# Reading a nanobody interface against an LprI domain protein

The target is a lysozyme inhibitor LprI N-terminal domain-containing protein from the bacterial family Erwiniaceae. The site lies across its helices and mixes acidic, polar and hydrophobic side chains. The binder is a 115-residue nanobody (VHH). All structures and binding outcomes here come from computation, not measurement.

Target sequence: MDPKIVKKEADTDMTQQSVKANLQQEMLDRCEKELDALKTVSPENYRSRMTAFSELMAAANQYATIRNEMDERTTSTVDALYQYRTSRICAGISWILLKALSENGEGHR

Starting binder: QLQLVESGGGLVQAGGSMRLSCAASRNISNMDVGWHRQAPGKQRELVAKILLGSTDYADSVKGRFTISRDNTKNTVYLQMNSLKVEDTAVYYCAALDILNFETYWGQGTQVTVSS

The two are predicted to dock like this:
């Protein structure tokens, strides 16, 4: 009986994809926590950032409905654009939170 | 992979209430999660969606349906009040993973509203 050399796996590509997915999920988790903090620190900025996130998701939903009909070169580019846009929104949330906290600290003047 | 399991459907009289549940196999708090429905012979339509506490509803259900989320249970709910016969449909839970652009769907739960 063969030992279950359980094979093989498309493990190389799956491992790289798994690491990338974990890093992106960690970025989203941090983004959510910073958005929650913004809700307390600057409610107006919170609402503005929630609107931006909702608009991105609406666009992503529209893209998802047609993605399987597009060729791989195009979907690779569009995927990357949406991933970039998500990262940029989350970076903006971090910046706005930092700015709002810095303004709260201006009480020393 | 993400698995979504709907429950709570069934038969209800018009004017009644019903709550649907969508249990996810992992955390979906950062995903766009929504309820869709498909009546016989009609196209599937969005009913309600929730993203990070922001909610949106189809005009036909505003004021009657409420979407909510319990992050400790990885579950999204649809509370349906003042049900009408035209609300009869199969209701599906869906989540969009913005990182890989996969939409994950449950198998659906039947809601039947009798007059």
């Amino acid at each position: 009986m063969d030992p279950k050399i359980v094979k093989k796996e498309a493990d190389t590509d799956m491992t790289q994809q798994s690491v990338k997915a974990n890093l992106q999920q960690e970025m989203l988790d941090r983004c959510e926590k910073e958005l929650d903090a913004l809700k307390t620190v600057s409610p107006e900025n919170y609402r503005s950032r929630m609107t931006a996130f909702s608009e991105l998701m609406a666009a992503a939903n529209q893209y998802a409905t047609i993605r399987n009909e597009m060729d791989e070169r195009t979907t690779s580019t569009v995927d990357a654009l949406y991933q970039y846009r998500t990262s940029r929104i989350c970076a903006g949330i971090s910046w706005i939170l930092l700015k709002a906290l810095s303004e709260n600290g201006e009480g020393h003047r | 992979q993400l698995q979504l399991v709907e429950s709570g459907g069934g038969l209800v009289q018009a004017g009644g209430s019903m709550r649907l549940s969508c249990a996810a196999s992992r955390n979906i708090s950062n995903m766009d999660v929504g309820w869709h429905r498909q009546a016989p012979g009609k196209q599937r339509e969005l009913v309600a969606k929730i993203l990070l506490g922001s909610t949106d509803y189809a005009d036909s259900v505003k004021g009657r349906f409420t979407i909510s989320r319990d992050n400790t249970k990885n579950t999204v709910y649809l509370q349906m009040n003042s049900l009408k016969v035209e609300d009869t449909a199969v209701y599906y839970c869906a989540a969009l993973d913005i990182l890989n652009f996969e939409t994950y769907w449950g198998q659906g739960t039947q809601v039947t509203v009798s007059s």

Numbering runs sequentially along each chain and follows no antibody scheme. Residues belong to the binder unless marked as the target's.

At the start, the nanobody's first binding loop, CDR1, meets target Leu28, Asp29, Glu32 and Asn61. CDR2 lies around target Phe53 and Met57, while CDR3 reaches from target Gln24 to Tyr82 and Gln83. Each variant is compared with the working design, meaning the best one so far.

## 1. Leu52Lys

Q: Leu52 in CDR2 rests against target Glu32, Met50 and Phe53. Is there any binding penalty from Leu52Lys?

A: Yes, a large one is predicted, so leucine stays. The variant cannot be placed reliably on the target. Although target Glu32 offers an opposite charge, lysine probably suits the hydrophobic remainder of this patch poorly.

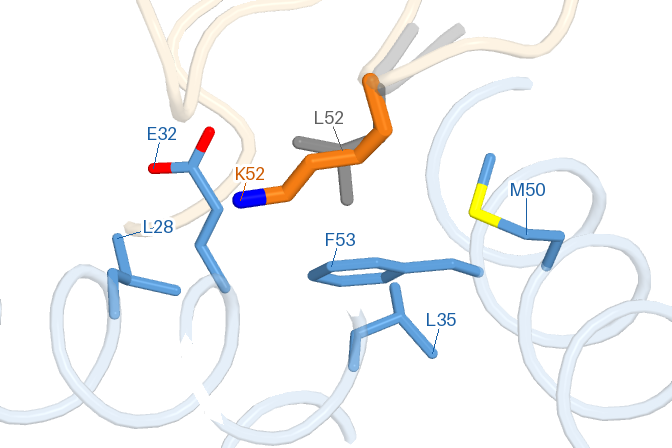
Leu52Lys is overlaid on the earlier pose near target Glu32, Met50 and Phe53, with the old side chain gray, the new one orange and target residues blue. Only one of the repeated predictions is pictured each time, with dashes for its possible hydrogen bonds; some don't hold up in repeat predictions, and the text doesn't count them.

## 2. Lys49Met

Q: Lys49 in CDR2 has no consistent contact with the target. Does Lys49Met leave the binder with a stronger or weaker grip?

A: Far weaker, by prediction, and lysine is kept. No dependable binding arrangement emerges, and direct contacts don't explain why. Lysine may contribute through its charge or by supporting the loops.

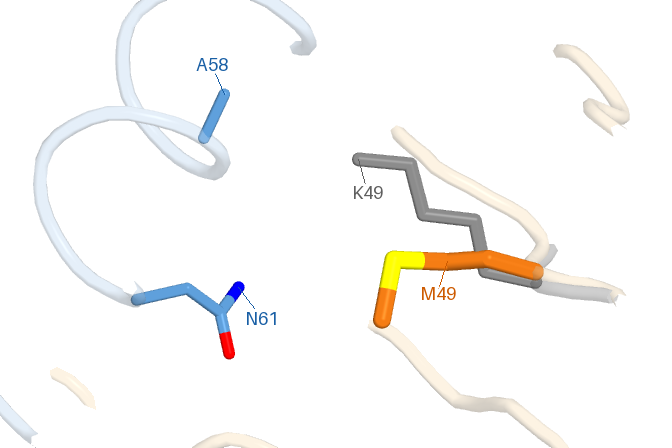
Lys49Met is overlaid on the earlier pose near target Ala58 and Asn61.

## 3. Asp97Ser

Q: Asp97 in CDR3 also lacks a regular partner on the target. Would Asp97Ser hurt binding?

A: No, it is predicted to help greatly, and it enters the working design. Ser97 only grazes target Gln25, but the binder repositions. Asn27 gains a hydrogen bond to target Asp29 and Asn30 gains one to target Gln25, while Leu52 and Leu96 lose packing. Removing a negative charge may let the binder settle more comfortably against this acidic helix.

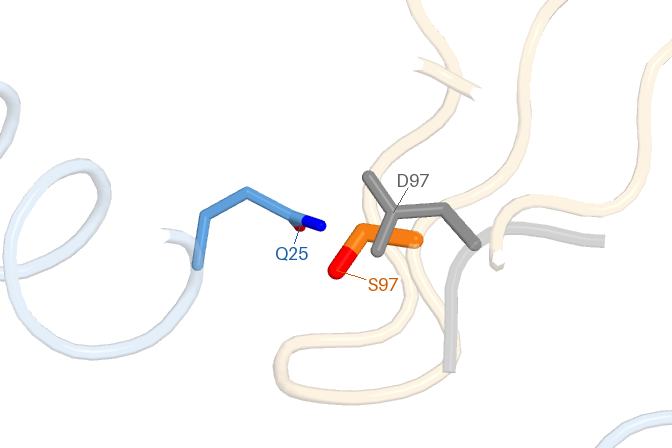
Asp97Ser is shown beside target Gln25.

## 4. Asn30His

Q: Asn30 in CDR1 now hydrogen-bonds to target Gln25, Asp29 and Glu32, and leans on target Leu28. True or false: Asn30His would outperform the working design?

A: False, it is expected to bind far more weakly. His30 keeps the contact with target Leu28 but none of the hydrogen bonds. Its bulkier ring probably cannot place polar atoms where the amide does, and a new bond from Asn27 to target Glu32 doesn't compensate.

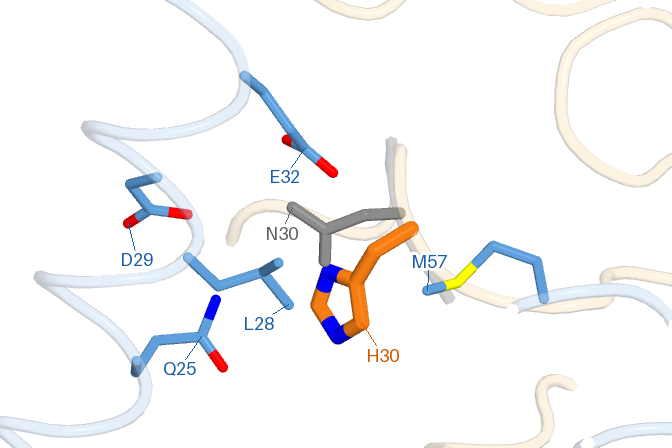
Asn30His is shown with target Gln25, Leu28, Asp29 and Glu32.

## 5. Asn30Thr

Q: Is there any penalty from Asn30Thr, which offers target Gln25, Asp29 and Glu32 a hydroxyl in place of their amide partner?

A: Yes, a heavy predicted penalty. Thr30 touches target Leu28 and Glu32 without hydrogen bonding, and the binder shifts. Threonine is polar, but it is likely too short to bridge the same partners.

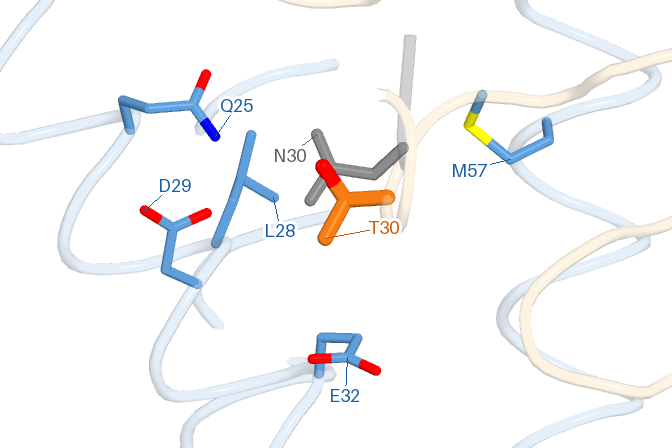
Asn30Thr is shown among target Gln25, Leu28, Asp29 and Glu32.

## 6. Asn30Lys + Lys49His

Q: Asn30 bonds to target Gln25, Asp29 and Glu32, while Lys49 now brushes target Asn61. Does the Asn30Lys + Lys49His variant bind better or worse than the working design?

A: Much worse in the model, so neither is kept. Lys30 forms a salt bridge with target Asp29, and His49 meets target Met57. However, the binder moves, and the original hydrogen bonds from positions 27, 29 and 30 disappear. The salt bridge seems a poor trade for that network, though either substitution could be responsible.

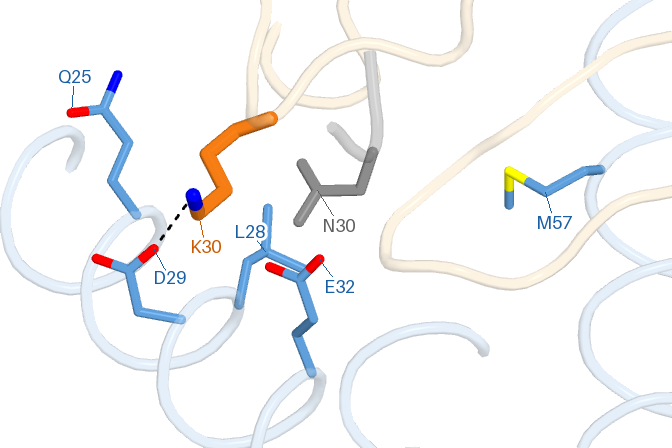
Asn30Lys is shown with target Gln25, Leu28, Asp29 and Glu32.

## 7. Ser29Lys

Q: Ser29 in CDR1 hydrogen-bonds to target Glu32. Would Ser29Lys hurt how the binder sticks?

A: Yes, it is predicted to hurt badly, so serine stays. Lys29 lies against target Glu32 without forming a salt bridge, and neighboring Asn30 loses its bonds to target Gln25 and Glu32. The long side chain appears to disturb a precise polar fit that opposite charge alone cannot replace.

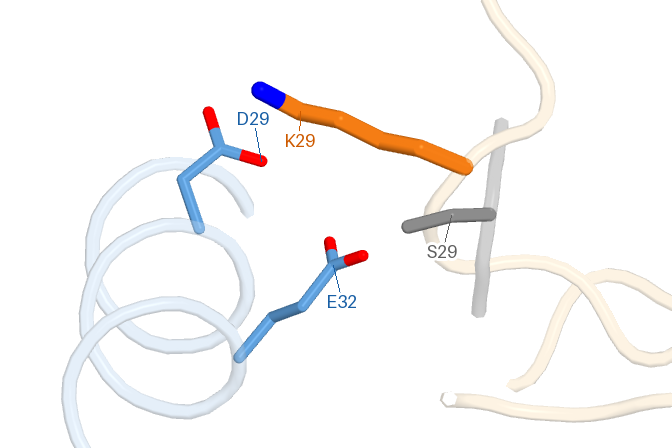
Ser29Lys is shown beside target Asp29 and Glu32.

## 8. Leu99Phe

Q: Leu99 in CDR3 nestles among target Gln24, Gln25, Leu28 and Thr86, and its backbone hydrogen-bonds to target Gln83. True or false: Leu99Phe would beat the working design?

A: False, its computed binding falls far short. Phe99 touches target Gln24, Leu28 and Gln83, but loses the backbone bond and the contacts with target Gln25 and Thr86. The ring is probably too bulky for the loop to seat as before.

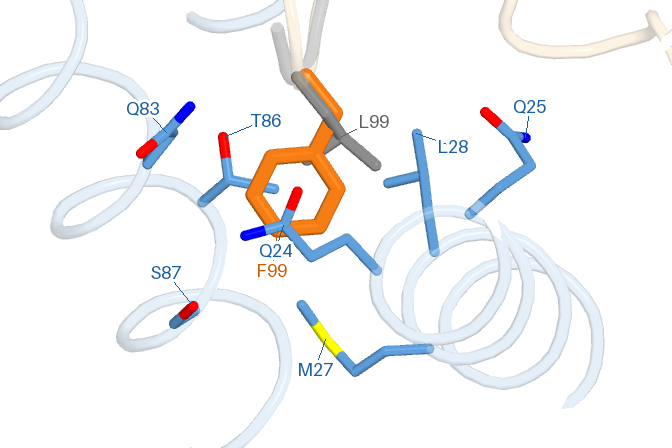
Leu99Phe is shown among target Gln24, Gln25, Leu28, Gln83 and Thr86.

## 9. Asn30Ser

Q: Asn30 still links target Gln25, Asp29 and Glu32. Does Asn30Ser carry a binding penalty?

A: Yes, the predicted loss is large, and asparagine stays. Ser30 still bonds to target Gln25 and touches target Leu28, but the bonds to the acidic residues vanish and the binder shifts. Asparagine seems to combine reach and hydrogen-bonding geometry in a way that neither the smaller nor the larger replacements match.

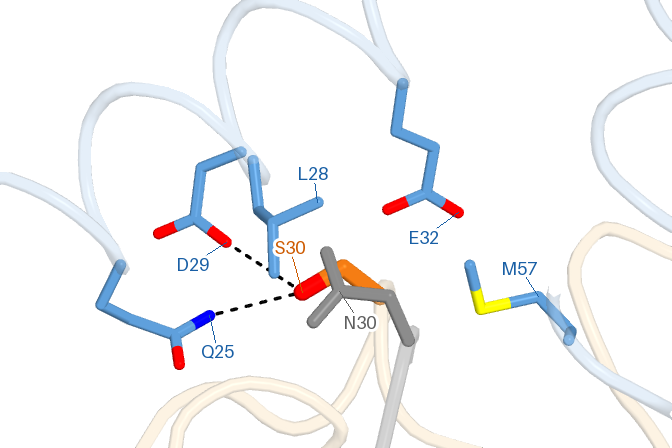
Asn30Ser is shown with target Gln25, Leu28, Asp29 and Glu32.

## 10. Leu99Ile

Q: Leu99 sits against target Gln24, Gln25, Leu28 and Thr86. With Leu99Ile, does the binder hold the target better or worse?

A: Better, by prediction, and the substitution joins the working design. Ile99 keeps the same partners, including the backbone bond to target Gln83. Nearby, Ser97 now hydrogen-bonds to target Gln25, Met31 touches that same residue, and Ile98 trades target Ala60 for Asn61. Isoleucine branches closer to the backbone than leucine, which may steady the loop without adding bulk.

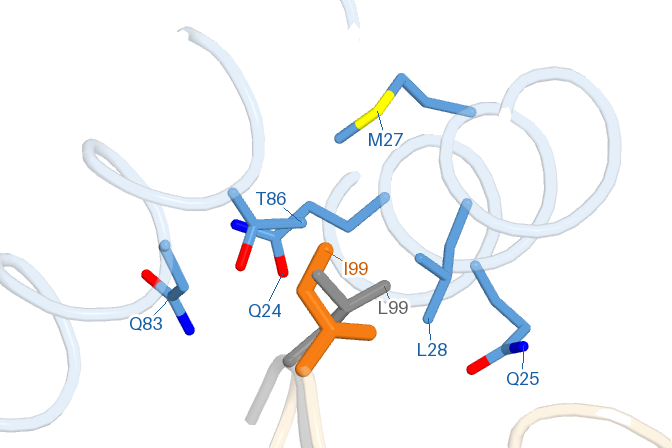
Leu99Ile is shown among target Gln24, Gln25, Leu28, Gln83 and Thr86.

## 11. Phe101Lys

Q: Phe101 in CDR3 is cradled by target Ala60, Tyr63, Ala64, Arg67 and Asp79. Would Phe101Lys hurt binding?

A: Yes, it is expected to hurt severely, and the model finds no convincing complex. A flexible, charged chain likely cannot fill the space of a flat aromatic ring, and target Arg67 may repel it.

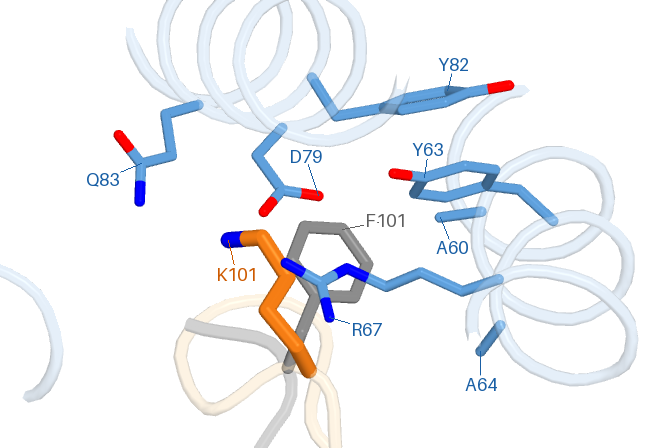
Phe101Lys is shown with target Ala60, Tyr63, Ala64, Arg67 and Asp79.

## 12. Asp32Tyr + Phe101Lys

Q: Asp32 in CDR1 hydrogen-bonds to target Asn61, and Phe101 occupies the patch around target Tyr63. True or false: Asp32Tyr + Phe101Lys would outperform the working design?

A: False, predicted binding is far weaker, and neither is kept. Again there is no trustworthy placement on the target. Phe101Lys does this by itself, so the effect of Asp32Tyr is unknown, beyond its failure to rescue the pair.

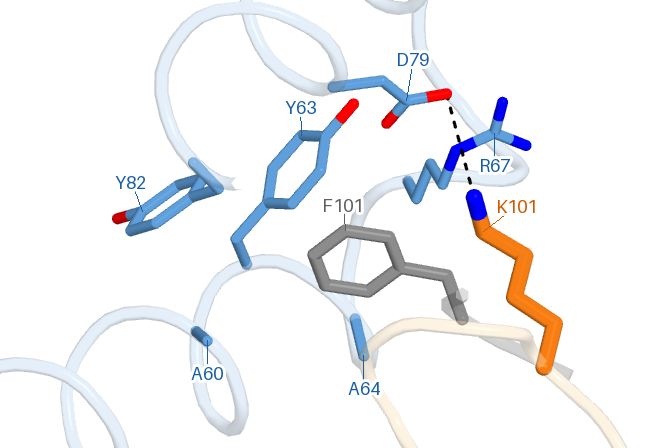
Phe101Lys is shown near target Tyr63, Arg67, Asp79 and Tyr82.

## 13. Asn100Ser

Q: Asn100 in CDR3 touches target Ala21. Is there any penalty from Asn100Ser?

A: None is predicted, and no bonus either, so the working design stands. Ser100 still touches target Ala21, although Ile99 loses contact with target Gln25. This position apparently has little need for the amide.

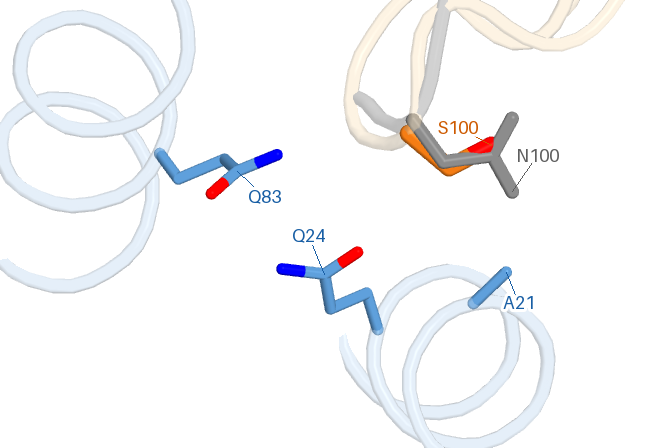
Asn100Ser is shown with target Ala21, Gln24 and Gln83.

## 14. Asp32Ser

Q: Asp32 both lies against target Asn61 and hydrogen-bonds to it. Does the Asp32Ser variant hold the target more or less tightly than the working design?

A: Neither, as modelled binding is about equal, and aspartate stays. Ser32 preserves the hydrogen bond but not the packing, and Ile99 again loses target Gln25. This suggests that a small polar partner suffices here, with or without a charge.

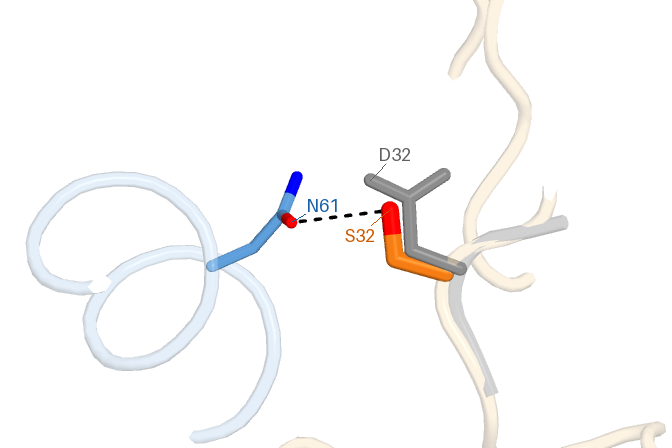
Asp32Ser is shown beside target Asn61.

## 15. Met31Tyr + Ile98Leu

Q: Met31 in CDR1 touches target Gln25, and Ile98 in CDR3 rests on target Met57 and Asn61. Would Met31Tyr + Ile98Leu hurt binding?

A: No, the pair is predicted to help, and both enter the working design. Tyr31 stays against target Gln25. Leu98 keeps the old partners and adds target Ala60, while Phe101 loses target Ala64. A snugger fit is a plausible reason, but neither substitution is tested alone, so the credit cannot be assigned.

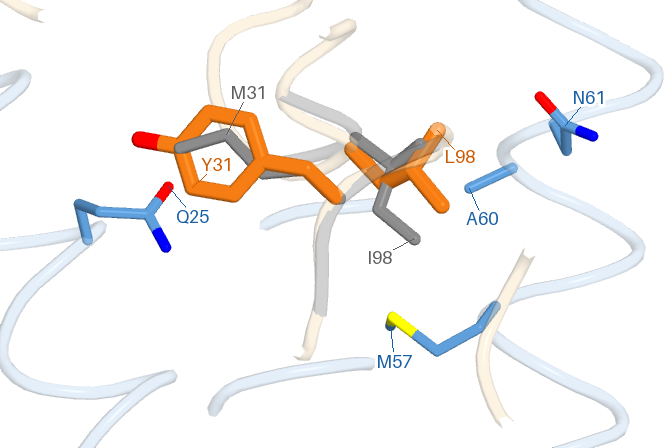
Met31Tyr + Ile98Leu is shown with target Gln25, Met57, Ala60 and Asn61.

## 16. Ile99Val

Q: Ile99 contacts target Gln24, Gln25, Leu28 and Thr86, with a backbone bond to target Gln83. True or false: Ile99Val would outperform the working design?

A: False, the two roughly tie in predicted binding, so isoleucine stays. Val99 keeps the backbone bond but no longer reaches target Leu28 or Thr86. Ser97 loses its bond to target Gln25, and Phe101 regains target Ala64. Valine also branches next to the backbone, so that shape may matter more than the lost contacts.

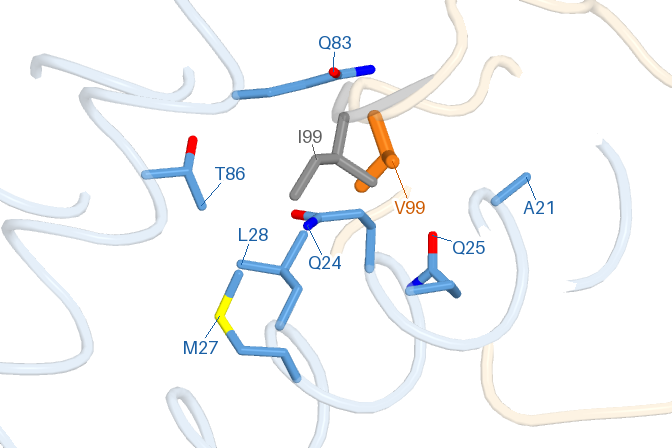
Ile99Val is shown among target Gln24, Gln25, Leu28, Gln83 and Thr86.

## The resulting design

The best design overall is variant 15, which carries Met31Tyr + Asp97Ser + Ile98Leu + Leu99Ile. It is predicted to bind far better than the start, and its interface is modelled with confidence. That interface also includes a salt bridge from Arg26 to target Asp29.

Final binder: QLQLVESGGGLVQAGGSMRLSCAASRNISNYDVGWHRQAPGKQRELVAKILLGSTDYADSVKGRFTISRDNTKNTVYLQMNSLKVEDTAVYYCAALSLINFETYWGQGTQVTVSS

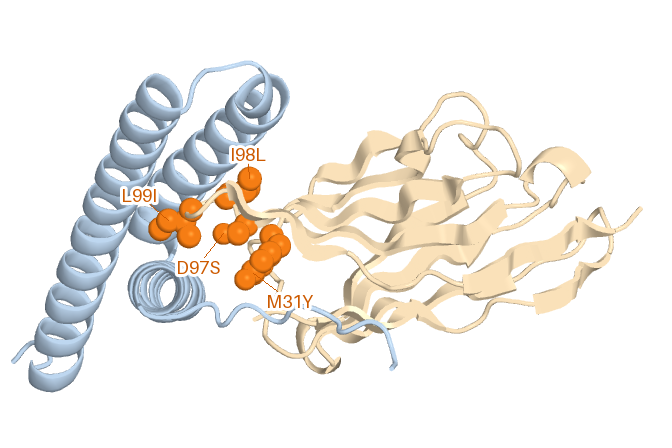
The whole final complex is shown with the target pale blue, the binder pale orange and the side chains that differ from the start as orange spheres.

## What this target wants from a binder

Facing target Gln25, Asp29 and Glu32, the predictions favor compact hydrogen-bonding side chains in CDR1, particularly Asn30 and Ser29. At position 97, they strongly prefer neutral serine to aspartate. Either aspartate or serine at position 32 can partner target Asn61, and position 100 accepts asparagine or serine.

Elsewhere they favor well-fitted hydrophobic side chains: Leu52 against target Phe53 and Met57, and Phe101 against target Tyr63 and Tyr82. Position 99 does best with isoleucine or valine, its backbone bonded to target Gln83. Tyr31 and Leu98 are favored as a pair.

The predictions argue against replacing Asn30, placing phenylalanine at position 99, or swapping Lys49 for methionine, despite how little that lysine touches the target. They also disfavor lysine at positions 29, 52 and 101, even though each starts beside an acidic target residue.